# Editing a minibinder against a DUF294 domain-containing protein

Target, a DUF294 domain-containing protein or one domain of it: MAWSATTITSVNLINDVIPKLKTVEFILQGKLQQAIDHGPSAENRTKYQLLQQEFELELLMIQMNLEHLLHRYTQDLQPTAGRLDNKVLDLDDNERVAITAVYQLYERVCAITTKL

Starting minibinder, 63 residues: VLRRFIERFIRILRKLIRNGSGGDDELKAILSEIENLSPEEAARFLTSPALFRRIRRIMDRRR

The two are predicted to dock like this:
């Protein structure tokens, strides 16, 4: 079964998707920002600045969808007896696209860090 | 929170347009669509799969 048809659960969201987003933010503000601030040529610094802006745009769209999703499913994400139940989330199309975009953005950002 | 995300999105979009790279007309169209929306309408627009795919296509073309 292809991952694009994959069921998304509360544990997947909290323990996989959200940490990947935090890693993207960390890389954008860390290594990529350092390449913008201290890169060897103005041409490279401008290229990385533009790339950071593009990644930030995609990240904001994802964050708006995830914030909407978290708000919509607040009860499904509440721990029971001190732990998070692994509930299947009934996502709409834009929420599914946003989660797929997290995995794709994470891979693209990680690939860039190998070249910095 | 929502208004802050919308404002950041618009600010980044304007920076991309100002840099004069490929896709300026498509980015200007998106900006125009947002500017006359209420915050709730803008949130629905910005979370739509169609807009997300438009943005990805534009960014892929700019290479």
């Amino acid at each position: 079964m292809a991952w694009s048809a994959t069921t998304i659960t509360s544990v997947n969201l909290i323990n996989d998707v959200i940490p990947k987003l935090k890693t993207v933010e960390f890389i954008l503000q860390g290594k990529l920002q350092q390449a913008i601030d201290h890169g060897p040529s103005a041409e490279n610094r401008t290229k990385y600045q533009l790339l950071q802006q593009e990644f930030e745009l995609e990240l904001l769209m994802i964050q708006m969808n995830l914030e909407h999703l978290l708000h919509r499913y607040t009860q499904d994400l509440q721990p029971t007896a001190g732990r998070l139940d692994n509930k299947v989330l009934d996502l709409d199309d834009n929420e599914r696209v946003a989660i797929t975009a997290v995995y794709q953005l994470y891979e693209r950002v990680c690939a860039i860090t190998t070249k910095l | 929170v929502l208004r802050r995300f919308i404002e950041r999105f618009i600010r980044i979009l304007r920076k991309l347009i100002r840099n004069g790279s490929g896709g300026d007309d498509e980015l200007k169209a998106i900006l125009s669509e947002i500017e006359n929306l209420s915050p709730e309408e803008a949130a629905r627009f910005l979370t739509s799969p169609a807009l997300f795919r438009r943005i990805r296509r534009i960014m892929d073309r700019r290479r």

The site is helical. Target L57, L60, M61 and M64 form a hydrophobic strip bordered by Q53, E54 and E58, with N94, V97 and R108 nearby. The binder meets it with helices 1 and 4 and the end of helix 3.

All structures and outcomes are computed rather than measured, with each effect judged by comparing predicted interfaces.

## F5S

Binder F5, in helix 1, lies against target L60, M64 and E67. With serine here, predicted binding is stronger, and the edit is carried forward. S5 touches only M64, while binder L16 gains target E54 and binder F52 gains target A98. Removing the ring may let the rest of the binder settle more closely.

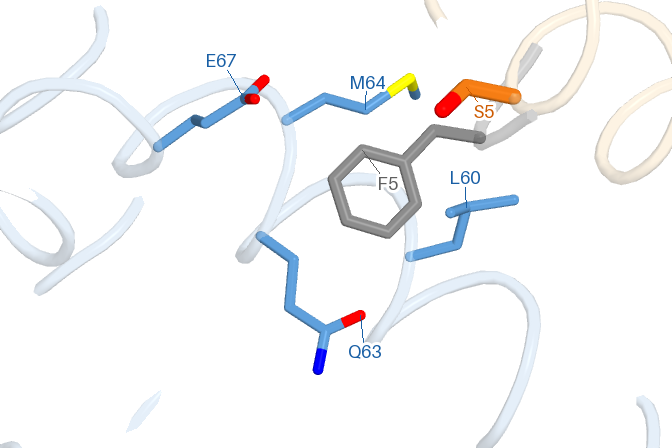
F5S beside target L60, M64 and E67, with the old side chain gray, the new one orange and target residues blue. In every panel, a dashed line is a polar contact in that particular model; some don't hold up in repeat predictions, and the text doesn't count them.

## L16A/M59A

Binder L16 in helix 1 touches target Q53 and E54, and M59 in helix 4 touches E54 and E58. Predicted binding is about the same, so neither edit is kept. A16 retains target Q53, A59 meets target F55, and binder L2 and L13 reach the hydrophobic strip, perhaps offsetting the lost bulk.

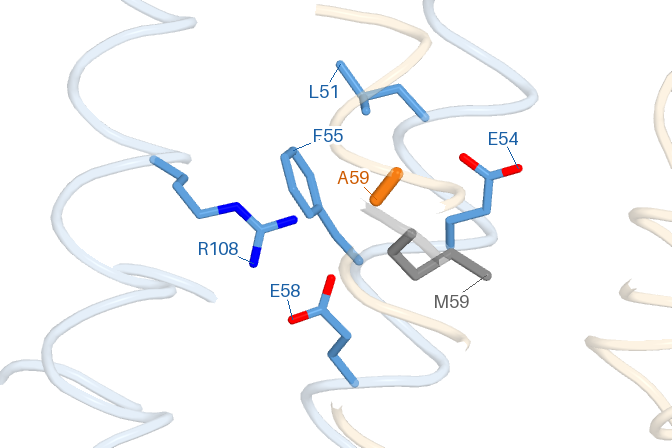
M59A with target E54, F55 and E58.

## I12L/M59F

Binder I12 in helix 1 rests on target E56 and L57, and M59 on E54 and E58. The pair is predicted to stabilize the complex, making this mutant the best design so far. L12 keeps the same partners, while F59 adds target L57 and binder R56 gains a salt bridge to E58. The ring plausibly extends the hydrophobic interface, though neither edit is tested alone.

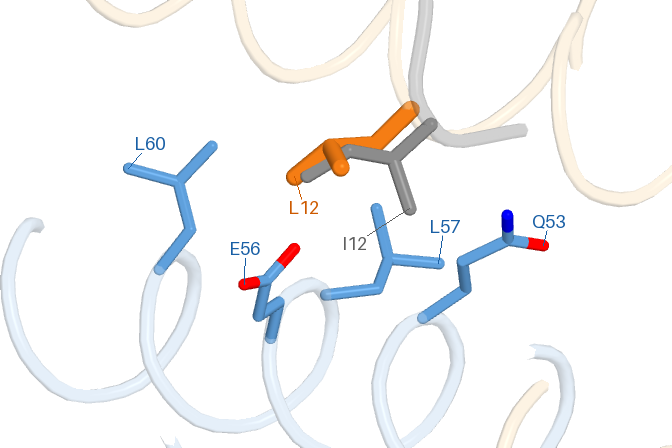
I12L with target E56 and L57.

## F52A/F59M/R62Q

In helix 4, binder F52 contacts target E58, M61, I62 and A101, F59 covers E54, L57 and E58, and R62 forms a salt bridge with E54. Predicted binding is much weaker, and the mutant is dropped. A52 only grazes target M61 and V97, M59 keeps just E54, and Q62 loses the salt bridge. Reduced packing and lost charge pairing could both contribute.

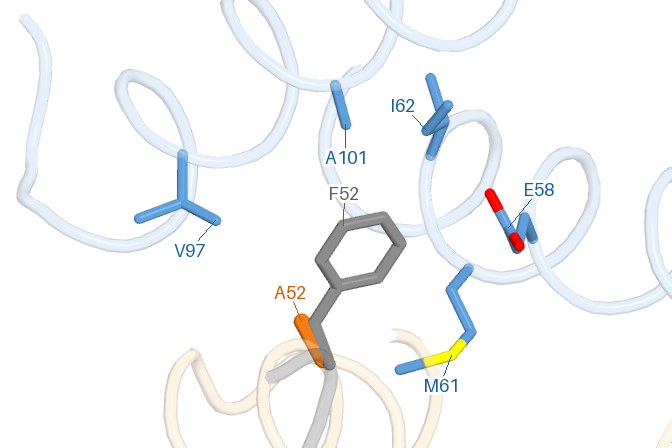
F52A with target E58, M61, I62, V97 and A101.

## L12I/R56E

Binder L12 touches target E56 and L57, while R56 in helix 4 pairs with target E58 near the like charge of R108. Predicted binding is essentially unchanged, and the edits are not kept. I12 has the same partners. The new glutamate faces the negative charge of E58, but a new salt bridge from binder D60 to target R108 may compensate.

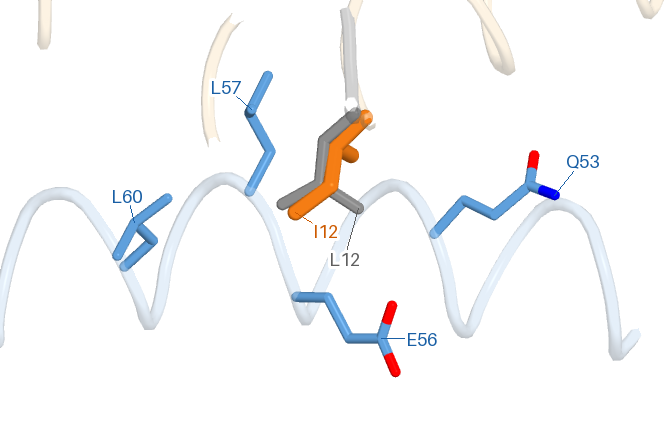
L12I with target E56 and L57.

## R63F

The binder's terminal R63 forms a salt bridge with target E54 and lies near R108. Phenylalanine is predicted to destabilize the complex, so arginine stays. The ring still rests against E54 but cannot pair with its charge, which probably explains the loss.

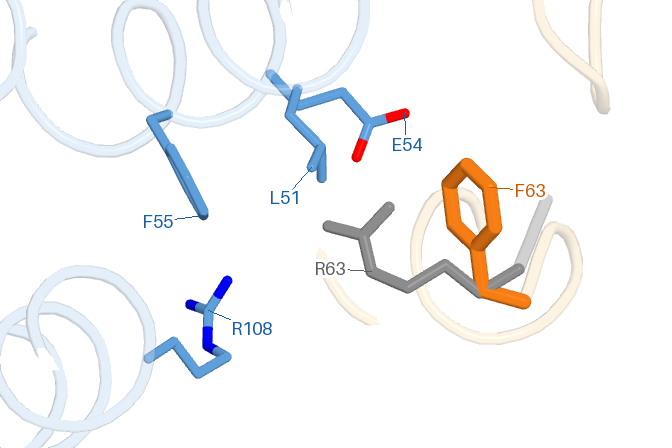
R63F with target E54 and R108.

## S48V

Binder S48, in the loop before helix 4, only brushes target N94. Predicted binding is much weaker with valine, and the edit is discarded. V48 also just brushes N94, but binder T47, P49 and I55 lose target M64, V97 and L57, respectively. Serine often caps the start of a helix, so a branched side chain with no hydroxyl may disturb this junction.

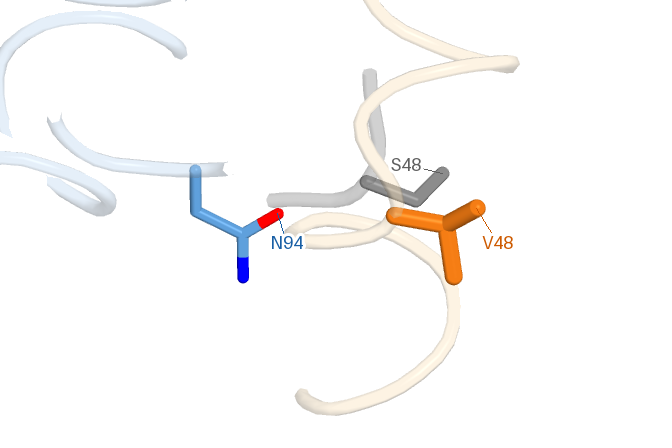
S48V with target N94.

## N19R/F59M

Binder N19, at the end of helix 1, touches target L50, and F59 spans E54, L57 and E58. Together the edits are predicted to destabilize the complex greatly, and both are dropped. R19 adds hydrogen bonds to target Q49 and the backbone of target T46, while M59 loses L57. Loss of the ring is a plausible cause, although the arginine may share responsibility.

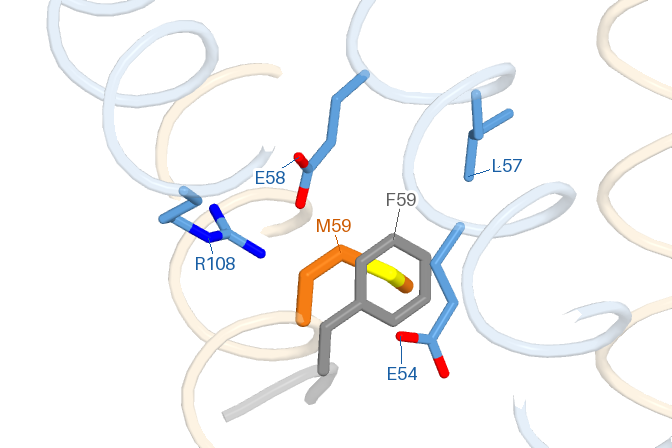
F59M with target E54, L57 and E58.

## R8E/F9M/F59I

In helix 1, binder R8 touches target L60, and F9 sits among L57, L60 and M61. Binder F59 covers E54, L57 and E58. This mutant has much weaker predicted binding and is set aside. E8 and M9 keep their partners, but I59 loses target L57 and binder L16 loses E54. Removing both rings probably leaves the hydrophobic strip less well covered, and the charge reversal may also matter.

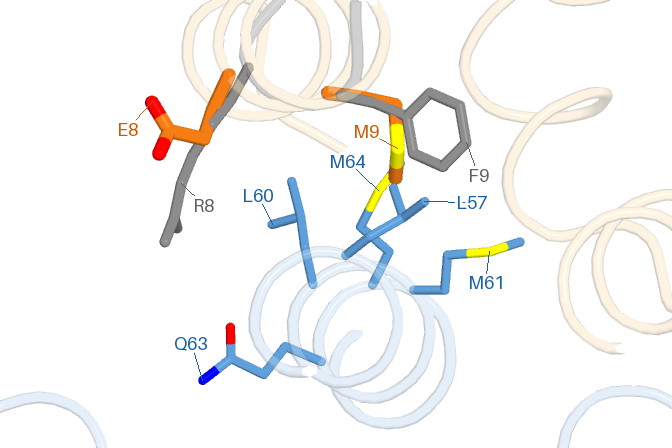
F9M and R8E with target L57, L60 and M61.

## L46Y/P49V/R56D

Binder L46 in helix 3 contacts target M64, P49 at the start of helix 4 contacts N94 and V97, and R56 pairs with E58. Predicted binding is far weaker, so the best design so far stands. Y46 retains M64, and V49 adds target D93 and a backbone hydrogen bond to N94. However, binder T47 loses M64 and D56 puts a negative charge beside E58. Since the R56E mutant tolerates an acid, crowding near helix 3 may matter more than repulsion.

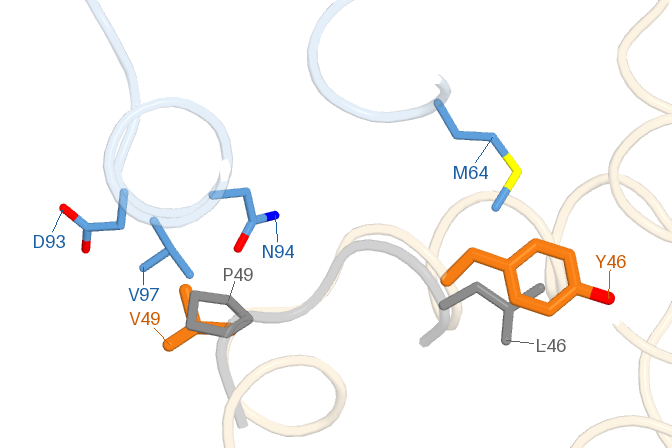
P49V and L46Y with target M64, D93, N94 and V97.

## L16E/R56M

Binder L16 lies against target Q53, E54 and L57, and R56 bridges to E58. The edits are predicted to destabilize the complex severely and are not kept. E16 loses the leucine's packing and sits near acidic E54, while M56 touches E58 without a salt bridge. Both make the binder less positive against an acidic patch, a likely cost.

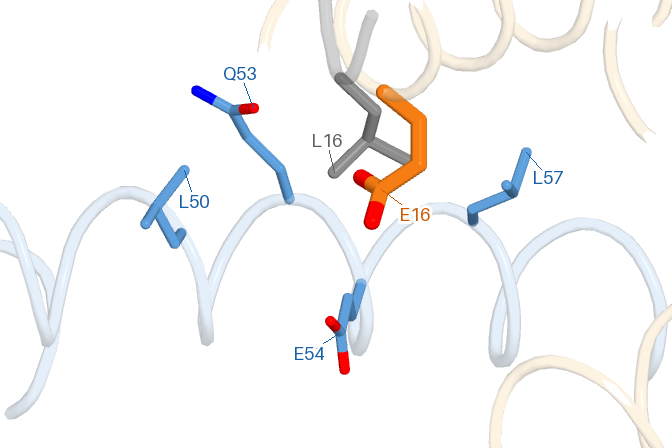
L16E with target Q53, E54 and L57.

## R8Y/L16Y

Binder R8 contacts target L60, and L16 contacts Q53, E54 and L57. With tyrosines at both positions, predicted binding is weaker, and neither is retained. Y8 keeps L60, and Y16 adds target L50 and a hydrogen bond to E54. Yet binder I55 loses L57 and R56 loses its salt bridge, suggesting that the added bulk displaces helix 4.

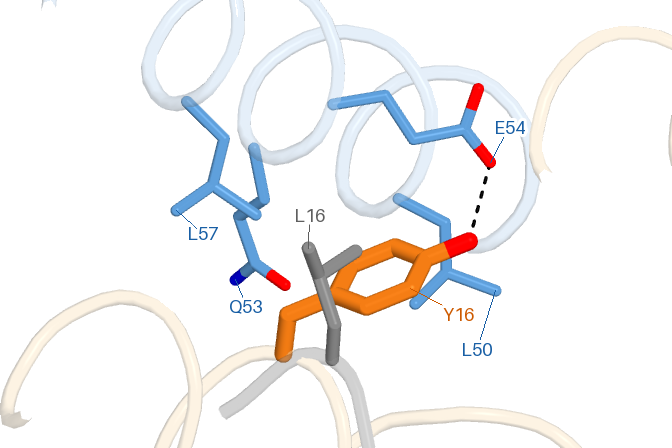
L16Y with target L50, Q53, E54 and L57.

## L46I/T47I

Binder L46 touches target M64, while its neighbor T47 touches M64 and N65 and makes backbone hydrogen bonds to N65 and N94. Predicted binding holds about level, and the mutant is not carried forward. The isoleucines preserve these contacts except the bond to N94, so the threonine hydroxyl appears dispensable.

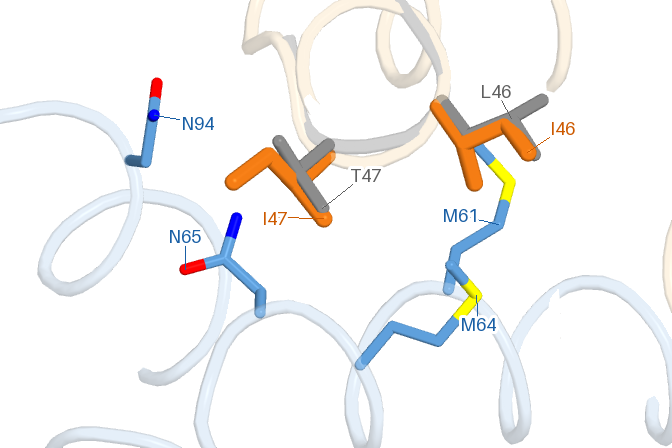
T47I and L46I with target M64, N65 and N94.

## L16I/L46F/S48K

Binder L16 contacts target Q53, E54 and L57, L46 rests on M64, and S48 skims N94. The outcome is much weaker predicted binding, and all three edits are dropped. I16 loses E54, while F46 and K48 keep their partners. Elsewhere, binder T47 loses M64 and R56 loses E58. The resemblance to S48V points toward the loop, but the other edits cannot be excluded.

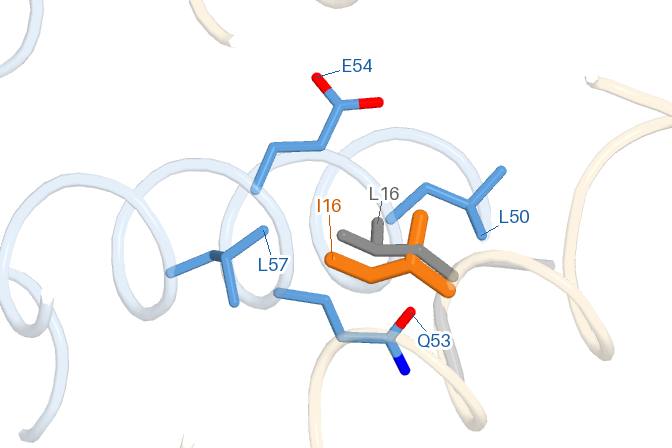
L16I with target Q53, E54 and L57.

## L46I/P49A/F52Q

Binder L46 touches target M64, P49 touches N94 and V97, and F52 lies against E58, M61, I62 and A101. Predicted binding is stronger, and this mutant becomes the best design so far. I46 adds target M61, A49 makes a backbone hydrogen bond to N94, and Q52 touches only V97. Unlike proline, alanine has a backbone NH to donate. That bond and the added packing may outweigh the lost ring, though no edit can take sole credit.

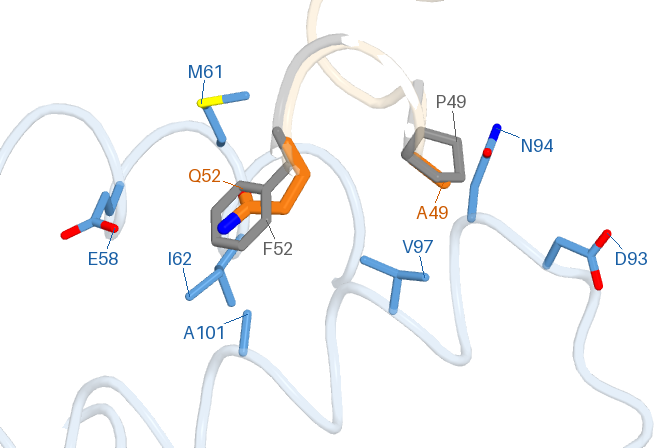
F52Q and P49A with target M61, N94 and V97.

## N19S/A43E/R56Q

Binder N19 touches target L50 and hydrogen-bonds to Q53, A43 in helix 3 grazes M64, and R56 pairs with E58. The edits make little difference to predicted binding and are not kept. S19 retains the Q53 bond, E43 lightly contacts target M64 and H68, and Q56 bonds to target Q104. New salt bridges from binder D60 to R108 and binder R63 to E58 may replace the lost one.

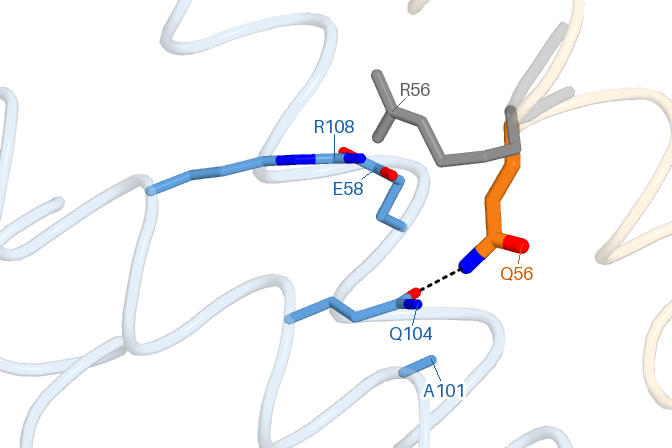
R56Q with target E58, Q104 and R108.

## R8K

Binder R8 lies along target L60. Predicted binding is about the same with lysine, so arginine stays. K8 makes the same contact, probably because either side chain offers the leucine a long aliphatic stem.

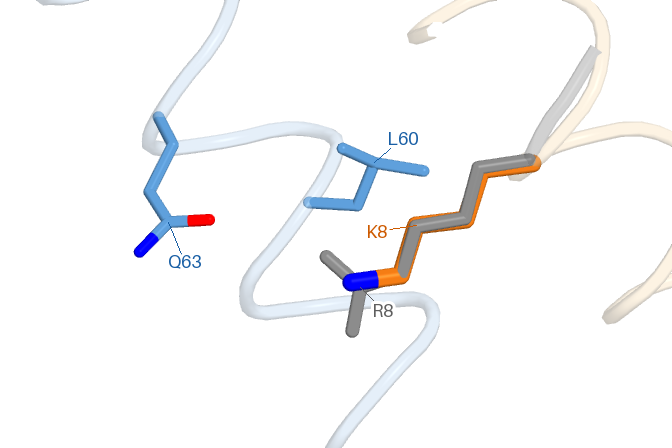
R8K with target L60 and Q63.

## I46V/F59Y

Binder I46 contacts target M61 and M64, and F59 contacts E54, L57 and E58. This pair is predicted to destabilize the complex and is dropped. The shorter V46 loses M61 and the more polar Y59 loses L57. Binder Q52 gains hydrogen bonds to the target backbone at N94 and A98, but these apparently do not repay the lost hydrophobic contact.

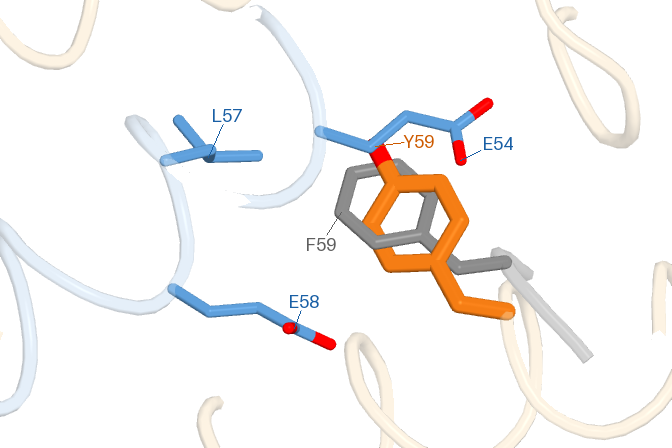
F59Y with target E54, L57 and E58.

## F5S/I12L/L46I/P49A/F52Q/M59F

The best design overall carries these six edits, and its predicted binding is much stronger than that of the start, with a confidently modelled interface.

Final sequence: VLRRSIERFIRLLRKLIRNGSGGDDELKAILSEIENLSPEEAARFITSAALQRRIRRIFDRRR

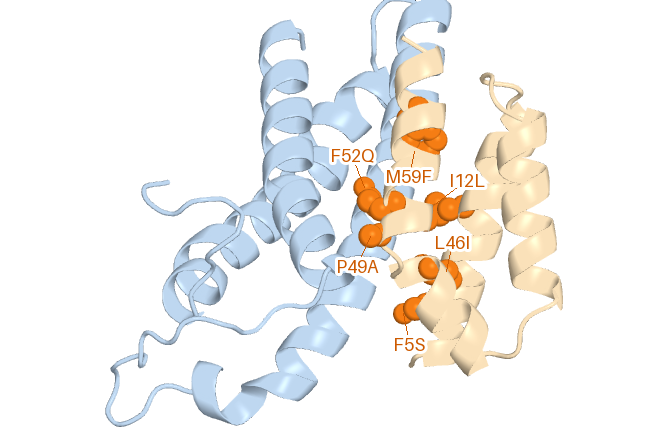
The whole final complex, with the target pale blue, the binder pale orange and side chains that differ from the start as orange spheres.

## What the predictions favor

The predictions favor hydrophobic coverage of target L57, L60, M61 and M64, supplied by binder F9, L12, L13, L16, I46, L51, I55 and F59. Phenylalanine is the only residue tried at 59 that reaches L57. Leucine or isoleucine appears to suit 12 and 46, and serine is preferred to phenylalanine at 5.

Near target N94, the favored binder keeps S48 and offers a backbone hydrogen bond from A49, a setting in which position 52 needs no ring. Basic residues at binder 62 and 63 suit the acidic patch around target E54, while the salt bridge from 56 seems replaceable when others form.

The clearest edits to avoid, each tested alone, are S48V and R63F. Combined edits also argue, less directly, against rings at binder 46, acidic or aromatic residues at 16, and replacing F59. Added hydrogen bonds at the rim do not rescue predicted binding in mutants that give up contact with target L57.